A glutamate on a helix near the target's C-terminus stands out at this site: in the starting model, it forms salt bridges with both arginines of the nanobody's CDR2. The target is a Holliday junction DNA helicase RuvB C-terminal domain-containing protein from an unclassified Spiroplasma, possibly just one domain of it. All structures and outcomes here come from computer prediction, and none has been measured.

Target sequence: MEIYKFGLTNQEISYLKLLYKHSVLGIETIQQVMGLQQQIIIKLIEPILIRNFLVEKTFKGRKITEKAIQWLEKEILV

Starting nanobody: QVQLVESGGGLVQAGDSLRLACAASGITDNIQLYGWFRQAPGKEREYIARIRKIDGIAYYADSVKGRYTISRDNAKNTAYLQMNSLKPEDTANYYCAAVTLYVSGGIFIHRLYWGQGTQVTVSS

The predicted pose of the binder on its target:
Amino acid sequence: MEIYKFGLTNQEISYLKLLYKHSVLGIETIQQVMGLQQQIIIKLIEPILIRNFLVEKTFKGRKITEKAIQWLEKEILV
Amino acid sequence: QVQLVESGGGLVQAGDSLRLACAASGITDNIQLYGWFRQAPGKEREYIARIRKIDGIAYYADSVKGRYTISRDNAKNTAYLQMNSLKPEDTANYYCAAVTLYVSGGIFIHRLYWGQGTQVTVSS
């Protein structure tokens, strides 16, 4: 069940790290920090993350899930 | 740049408790995660526990679950490891780790910092 971790790009991992640090962010802040147009984020980065339950869209913005948090912590530290 | 200094190690008897501390200094604002590891003589470094800085949620390796408790004090930039019911096989050099996150060129980068270790020796 870990094969999809090897399929994430550096941009997708960076997106997850950004939300790990901040918990919930609006798309405008994500765009500004990553230096990417919103269209690139929504169409090219977010779909695999949302489909795999790593990111949720909420009324307050994009939120990292506990699944993604635990995965990141293991990859970085363990 | 983060420096980590562990303290609280020593020689104790089986069944005793010890509390280790890991004080972080330097540019600590970007710390997101603390971890504890140990290395027994002739063995590879072993993950023990980690604690998320923002919410204090902690996870433990099976080898220490139920006996060790990790905590942190964000005001002091310090993580702690409470070790109870110590056994001779817990004898090791104990290392603190910290993870920082920062952005460079639109990419979020992590860095892993290590302390120098504090020795725990548990005699029978």

Residues are numbered sequentially along each chain, not by an antibody scheme. The glutamate is target Glu73. Nearby, the nanobody's CDR1 and framework meet the target's tail at Leu77 and Val78, while CDR3 lies against the helix running through Ser14, Lys17, Leu18, Tyr20 and Lys21. Every mutation is in the nanobody, and each step is compared with the template, the best design so far.

Step 1 makes Arg52Ser in CDR2 and Phe108Leu in CDR3. Arg52 forms salt bridges with target Glu66 and Glu73; Phe108 rests on target Ser14, Lys17, Leu18 and Val33, with a backbone hydrogen bond to Ser14. Predicted binding is improved, and this becomes the template. Ser52 hydrogen-bonds to Glu73 and touches Tyr20, while Leu108 gives up Val33 but adds a backbone bond to Lys17. Binder Ile54 also gains contact with target Tyr20, Ser23 and Ile69, and binder Val99 loses Leu77. Smaller side chains may let the loops settle closer, though neither mutation can be credited alone.

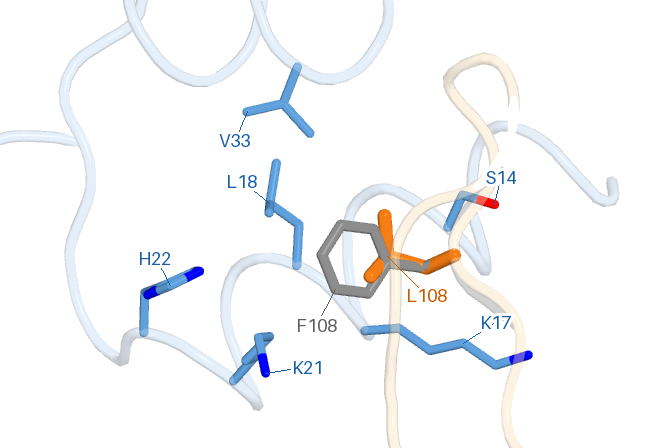
Phe108Leu beside target Ser14, Lys17, Leu18 and Val33, with the old side chain gray, the new one orange and target residues blue. Dashes in these pictures mark polar contacts in a single prediction; some don't hold up in repeat predictions, and the text doesn't count them.

Step 2 combines the reversion Ser52Arg with Val103Pro in CDR3. Ser52 touches target Tyr20 and Glu73, and Val103 lies against target Val33. The predicted effect is negative, so the template stays. Arg52 recovers its salt bridges, but Pro103 leaves Val33 and only grazes Lys21, and binder Ile54 loses Tyr20 and Ser23. The restored charge pairing apparently cannot offset lost packing or a stiffer loop.

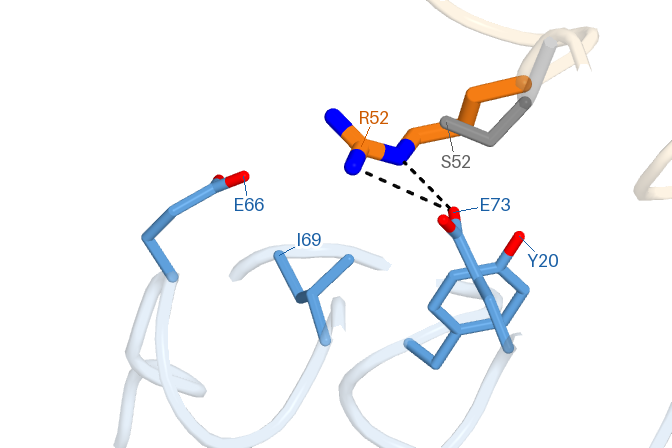
Ser52Arg with target Tyr20, Glu66, Ile69 and Glu73.

Step 3 pairs Val103Pro with Leu108Val, changing the CDR3 residues that cover target Val33 and the Ser14, Lys17 and Leu18 patch, respectively. The pair is predicted to be severely damaging and is dropped. No reliable complex emerges, so new contacts cannot be read; either a constrained backbone or a shorter side chain could unseat the loop.

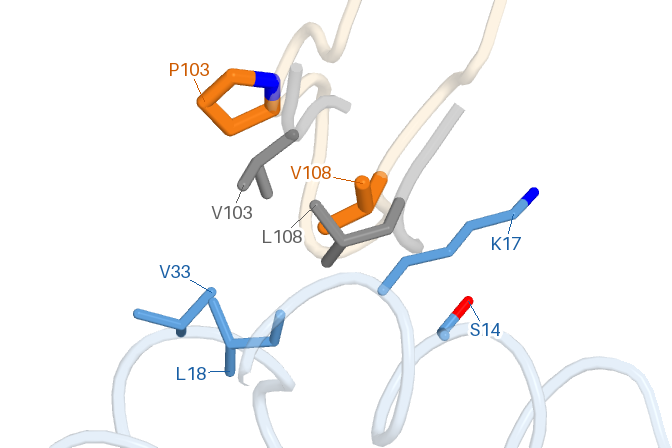
Leu108Val and Val103Pro laid onto the template's pose, near target Ser14, Lys17, Leu18 and Val33.

In step 4, Leu101Val shortens a CDR3 residue that nestles against target Lys17, Tyr20 and Lys21 and hydrogen-bonds to Lys21 through its backbone. This alone is expected to hurt greatly, and Leu101 stays. The binding mode becomes uncertain. Valine is still hydrophobic, but plausibly too short to reach the tyrosine ring and the lysines' aliphatic stems.

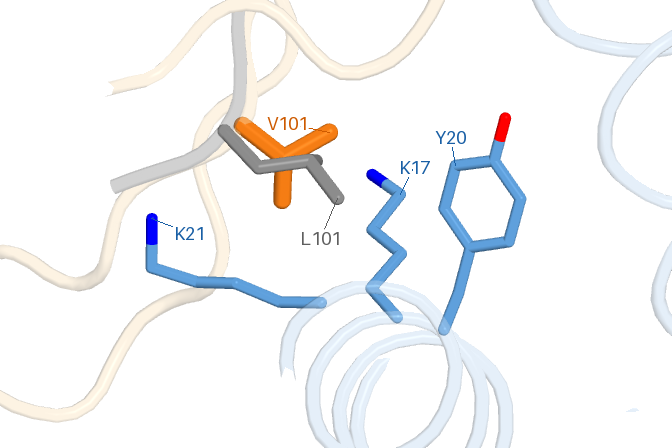
Leu101Val superimposed on the template's pose, with target Lys17, Tyr20 and Lys21.

Step 5 changes the same leucine by Leu101Ile and adds Ile54Ala in CDR2, where the isoleucine contacts target Tyr20, Ser23 and Ile69. The combination is predicted to be beneficial, and both mutations enter the template. Ile101 keeps the packing on Lys17 and Tyr20 and the backbone bond to Lys21, while Ala54 only brushes Tyr20 and Ser23. The contacts do not explain the gain. Since isoleucine branches at the beta carbon as valine does, valine's problem is more likely size than branching.

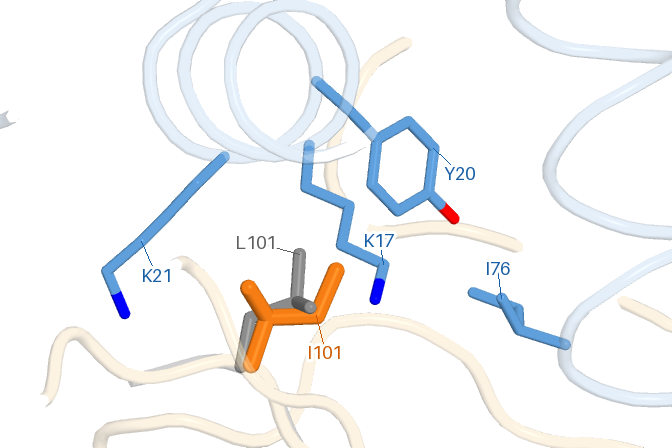
Leu101Ile among target Lys17, Tyr20, Lys21 and Ile76.

Step 6 introduces Tyr34Leu in CDR1 and Ile107Thr in CDR3, whose original residues skim target Leu77 and Ser14, respectively. Predicted binding is essentially unchanged, and the template is kept. Leu34 has no lasting target contact, Thr107 still skims Ser14, and binder Gln32 gains a backbone hydrogen bond to Tyr20. Both positions seem peripheral enough to accept these substitutions.

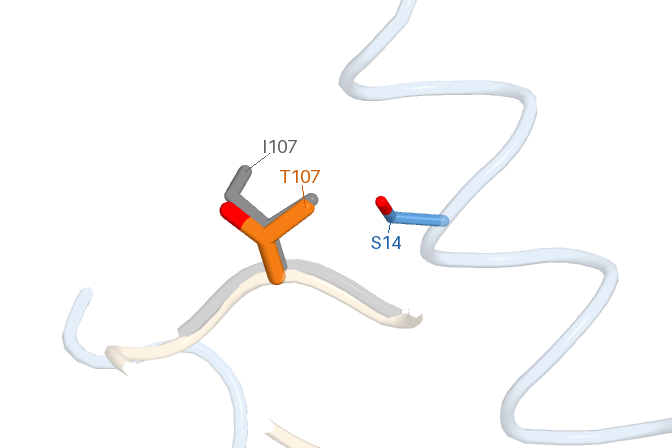
Ile107Thr next to target Ser14.

Step 7 brings together Asn30Gly and Leu108Ala. Asn30 in CDR1 hydrogen-bonds to target Lys21, and Leu108 covers target Ser14, Lys17 and Leu18. The predicted effect is strongly negative, and neither is retained. The model cannot place this variant with confidence, perhaps because it removes both a polar contact and most of a hydrophobic side chain.

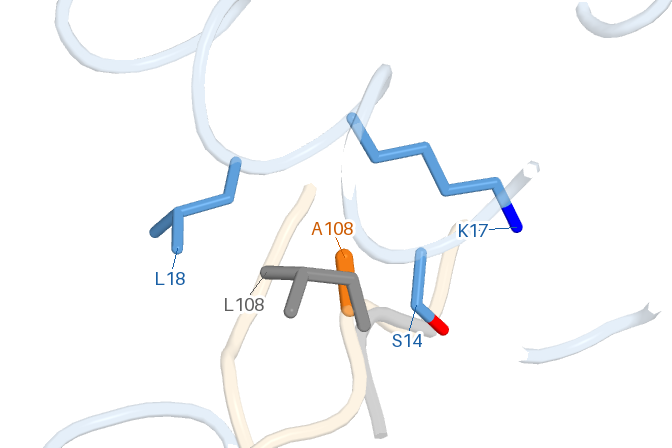
Leu108Ala overlaid on the template's pose, facing target Ser14, Lys17 and Leu18.

Step 8 makes Leu33Ile and Ile101Val. Leu33 in CDR1 sits against target Glu73 and Leu77, and Ile101 against Lys17 and Tyr20. Predicted binding is sharply reduced, leaving the template as it is. There is no trustworthy pose to inspect. Given step 4, valine at 101 could account for the loss, so little is learned about Ile33.

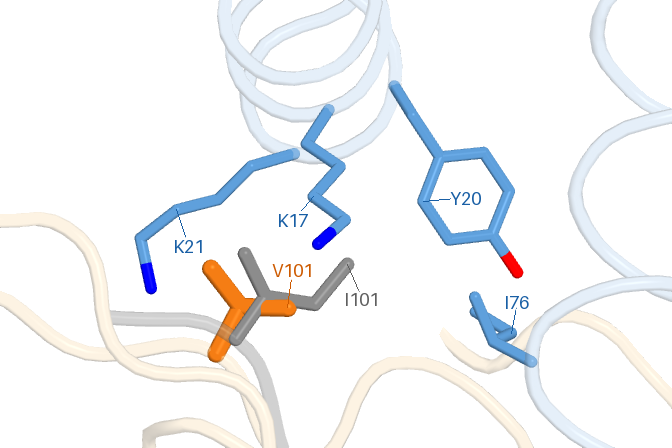
Ile101Val placed on the template's pose, with target Lys17, Tyr20, Lys21 and Ile76.

Step 9 alters CDR2 with Arg50Lys and Ser52Tyr. Arg50 forms a salt bridge with target Glu73 and touches Leu77; Ser52 hydrogen-bonds to the same glutamate. These mutations are predicted to be highly deleterious and are set aside. The complex is no longer well defined. Lysine keeps the charge but lacks arginine's broad hydrogen-bonding group, and tyrosine may crowd the space beside target Tyr20.

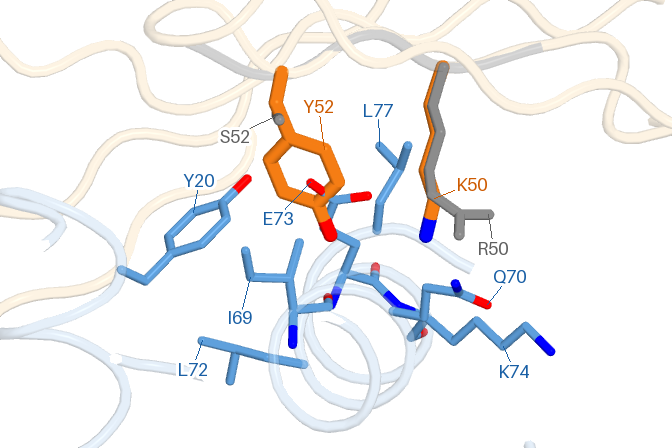
Arg50Lys and Ser52Tyr laid onto the template's pose, around target Tyr20, Gln70, Glu73 and Leu77.

Step 10 also works within CDR2, with Ser52Ile and Ile57Lys. Ser52 lies between target Tyr20 and Glu73, while Ile57 scarcely reaches Glu66. The pair is expected to hurt badly, so the template stands. No dependable pose results. Isoleucine cannot hydrogen-bond to Glu73 through its side chain, and any attraction between Lys57 and Glu66 seems insufficient to rescue the variant.

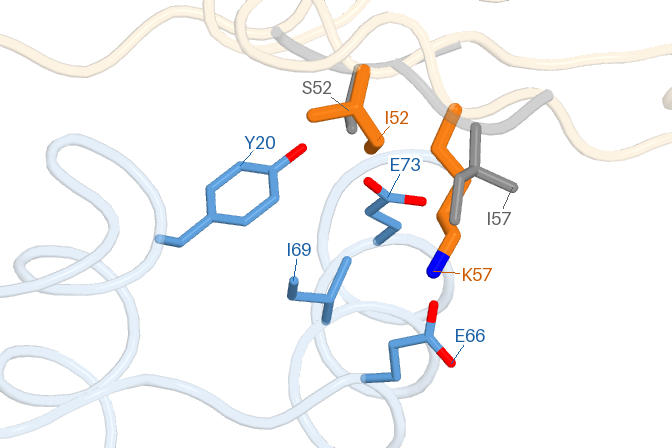
Ser52Ile and Ile57Lys superimposed on the template's pose, near target Tyr20, Glu66, Ile69 and Glu73.

Step 11 makes Leu108Val alone, at the residue that packs against target Ser14, Lys17 and Leu18 and bonds to the first two through its backbone. The predicted effect is large and negative, and Leu108 remains. The binder's placement becomes uncertain, so this mutation could explain step 3 without the proline. Leucine and phenylalanine both reach beyond valine and alanine, suggesting that this patch needs a longer hydrophobic side chain.

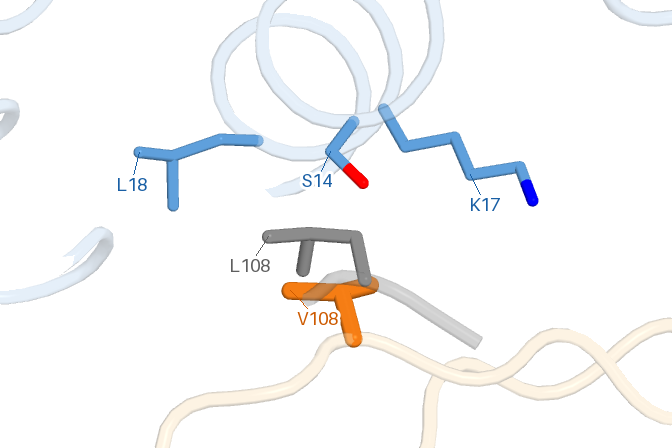
Leu108Val overlaid on the template's pose, with target Ser14, Lys17 and Leu18.

Step 12 combines Tyr59Ser and His110Asp. Tyr59 in CDR2 stacks against and hydrogen-bonds to target Gln70; His110 in CDR3 hydrogen-bonds to target Lys17 and touches Ile76. Predicted binding is greatly reduced, and the variant is discarded. The pose shifts, neither new residue holds a steady contact, and Leu108 loses its backbone bond to Lys17. Aspartate might seem a natural partner for that lysine, but the rings probably supply reach and packing that these short replacements lack.

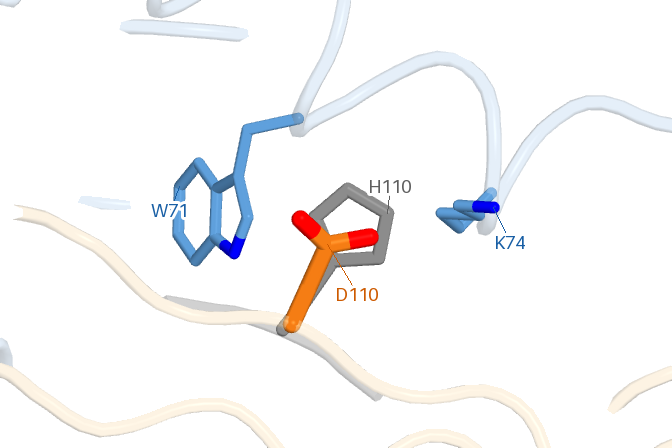
His110Asp with target Trp71 and Lys74, the earlier binder laid onto the new pose.

In step 13, Gly35Ser changes a CDR1 residue that just reaches target Leu77, and Ile101Asn changes the one against target Lys17 and Tyr20. Together they are predicted to be very damaging, and neither is adopted. The model finds no convincing arrangement. A polar amide probably suits the nonpolar contact at 101 poorly, though the added side chain at 35 may also interfere.

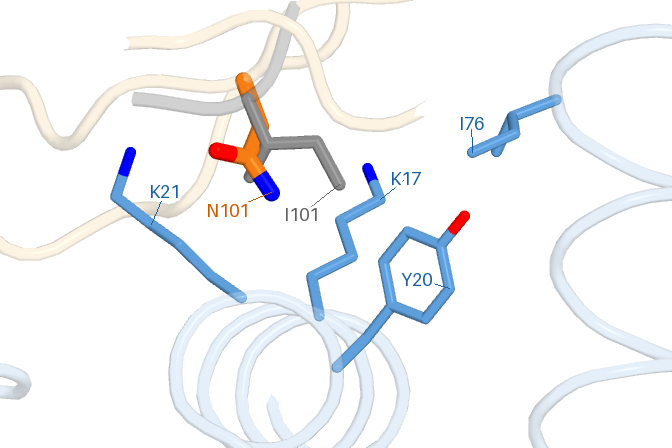
Ile101Asn placed on the template's pose, among target Lys17, Tyr20, Lys21 and Ile76.

Step 14 makes Leu33Pro and Tyr59Asp, replacing residues that meet target Glu73 and Leu77, and target Gln70, respectively. This is expected to hurt substantially, and the template is unchanged. With no reliable pose, the cause is open: proline may distort CDR1, while aspartate removes a ring and brings negative charge toward a helix already bearing Glu66 and Glu73.

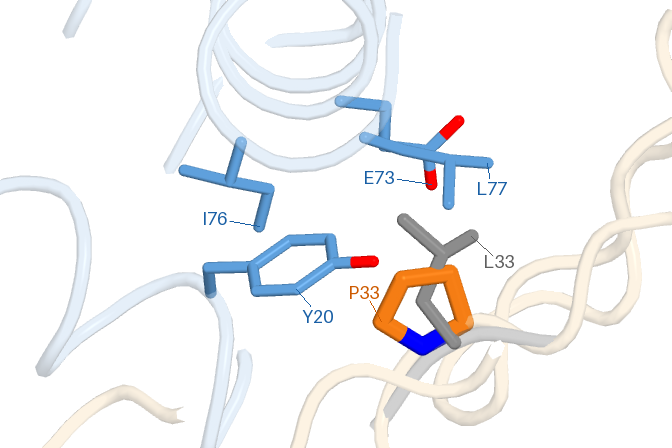
Leu33Pro laid onto the template's pose, near target Tyr20, Glu73, Ile76 and Leu77.

Step 15 is Lys53Ala, at a CDR2 residue with no persistent target contact. It is predicted to be strongly deleterious, so Lys53 stays. The complex can no longer be placed confidently, which direct contacts do not explain. The lysine may support the loop's shape or supply favorable charge near the target's glutamates.

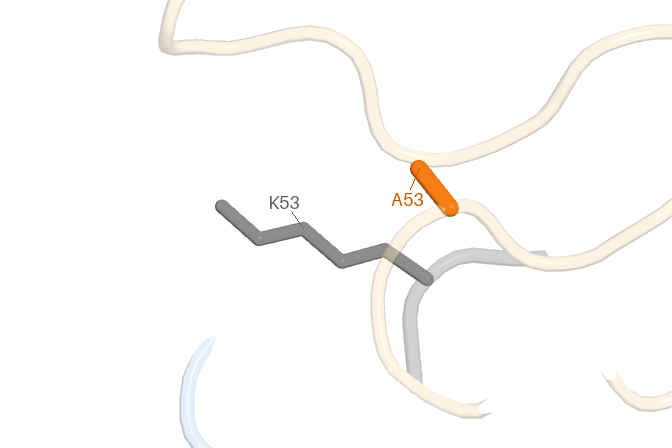
Lys53Ala superimposed on the template's pose, with no target residue close enough to draw.

Step 16 pairs Asn30Thr with Ser52Asp, changing the hydrogen-bond partners of target Lys21 and Glu73, respectively. Predicted binding is much reduced, and both mutations are dropped. The pose is unresolved. Aspartate would put a negative charge beside Glu73, a plausible source of repulsion, although the loss of Asn30 may contribute.

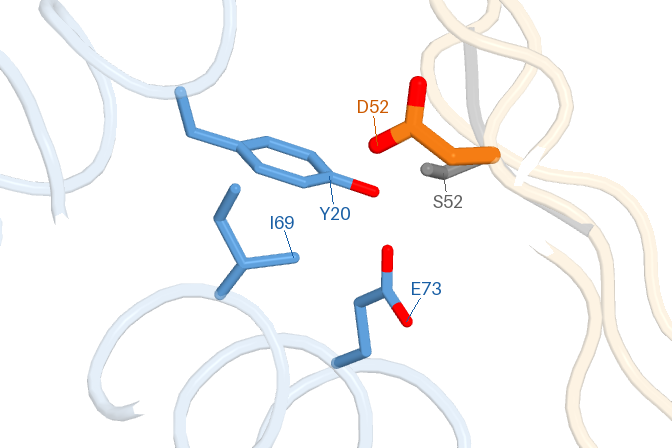
Ser52Asp overlaid on the template's pose, with target Tyr20, Ile69 and Glu73.

Step 17 makes Ile101Pro and Gly106Leu in CDR3. Ile101 packs against target Lys17 and Tyr20 and bonds to Lys21 through its backbone; Gly106 lightly touches target Val33 and Met34. The predicted effect is severely negative, and the template holds. No credible complex appears. Proline restricts the backbone and has little reach, while leucine may disrupt a turn that relies on glycine.

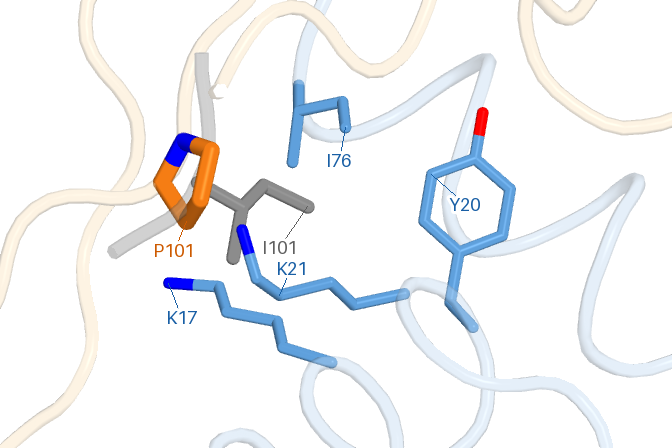
Ile101Pro placed on the template's pose, beside target Lys17, Tyr20, Lys21 and Ile76.

Step 18 combines Ser52Ala with Gly106Arg. The serine hydrogen-bonds to target Glu73, and the glycine sits at the edge of target Val33 and Met34. The pair is predicted to be highly damaging and is not kept. The binding mode is again uncertain. Alanine removes the hydroxyl that serves Glu73, and arginine adds bulk and charge beside a nonpolar patch; either could be responsible.

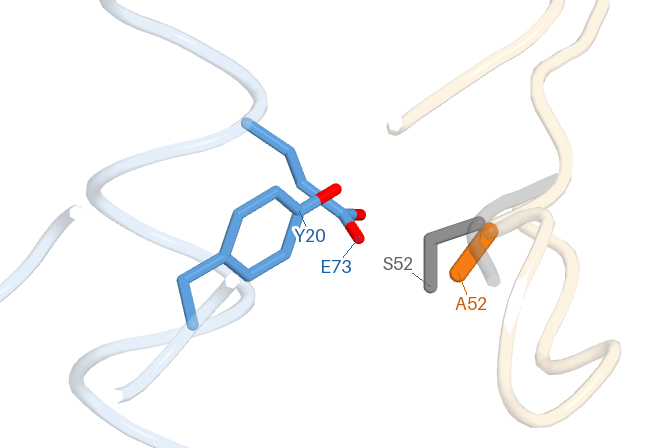
Ser52Ala laid onto the template's pose, near target Tyr20 and Glu73.

Step 19 makes Ser52Asn alone, replacing the serine that touches target Tyr20 and hydrogen-bonds to Glu73. It is predicted to be advantageous and becomes the template. Asn52 keeps the bond to Glu73 but no longer packs against Tyr20. Its slightly longer, neutral amide may meet the carboxylate at a better angle, though the contacts alone do not establish why it gains.

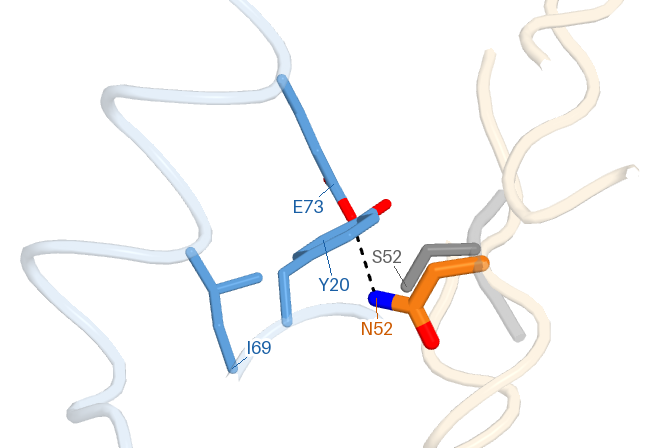
Ser52Asn with target Tyr20, Ile69 and Glu73.

The best design overall carries Arg52Asn, Ile54Ala, Leu101Ile and Phe108Leu relative to the start. Its interface is modelled with confidence, and its predicted binding is greatly improved.

Final nanobody: QVQLVESGGGLVQAGDSLRLACAASGITDNIQLYGWFRQAPGKEREYIARINKADGIAYYADSVKGRYTISRDNAKNTAYLQMNSLKPEDTANYYCAAVTIYVSGGILIHRLYWGQGTQVTVSS

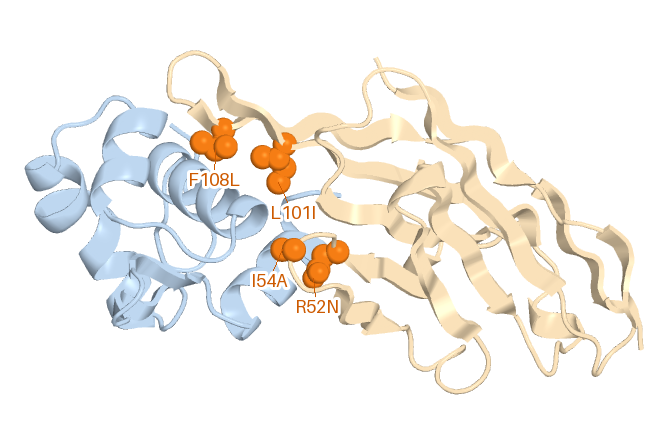
The whole final complex, with the target pale blue, the binder pale orange and side chains that differ from the start as orange spheres.

Against this target, the predictions favor hydrogen-bond donors around Glu73 and well-fitted hydrophobic side chains along the helix from Ser14 to Lys21. In the best model, binder Arg50 supplies the salt bridge to Glu73, and position 52 does best with a compact, neutral donor, asparagine ahead of serine. On the other helix, position 101 favors isoleucine or leucine against Tyr20, and position 108 favors leucine against Ser14, Lys17 and Leu18. Valine alone at either position is predicted to be severely damaging, as is replacing Lys53 with alanine.

The predictions also favor keeping the surrounding binder contacts: polar Asn30 at Lys21, hydrophobic Leu33 at Leu77 and Val103 at Val33, and the rings of Tyr59 at Gln70 and His110 at Lys17 and Ile76. That evidence is weaker because these positions change only in pairs. With the same caution, the predictions argue against prolines at the contacting loop positions, bulk in place of Gly106, an acidic, aromatic or nonpolar residue at 52, and aspartate at 59 or 110.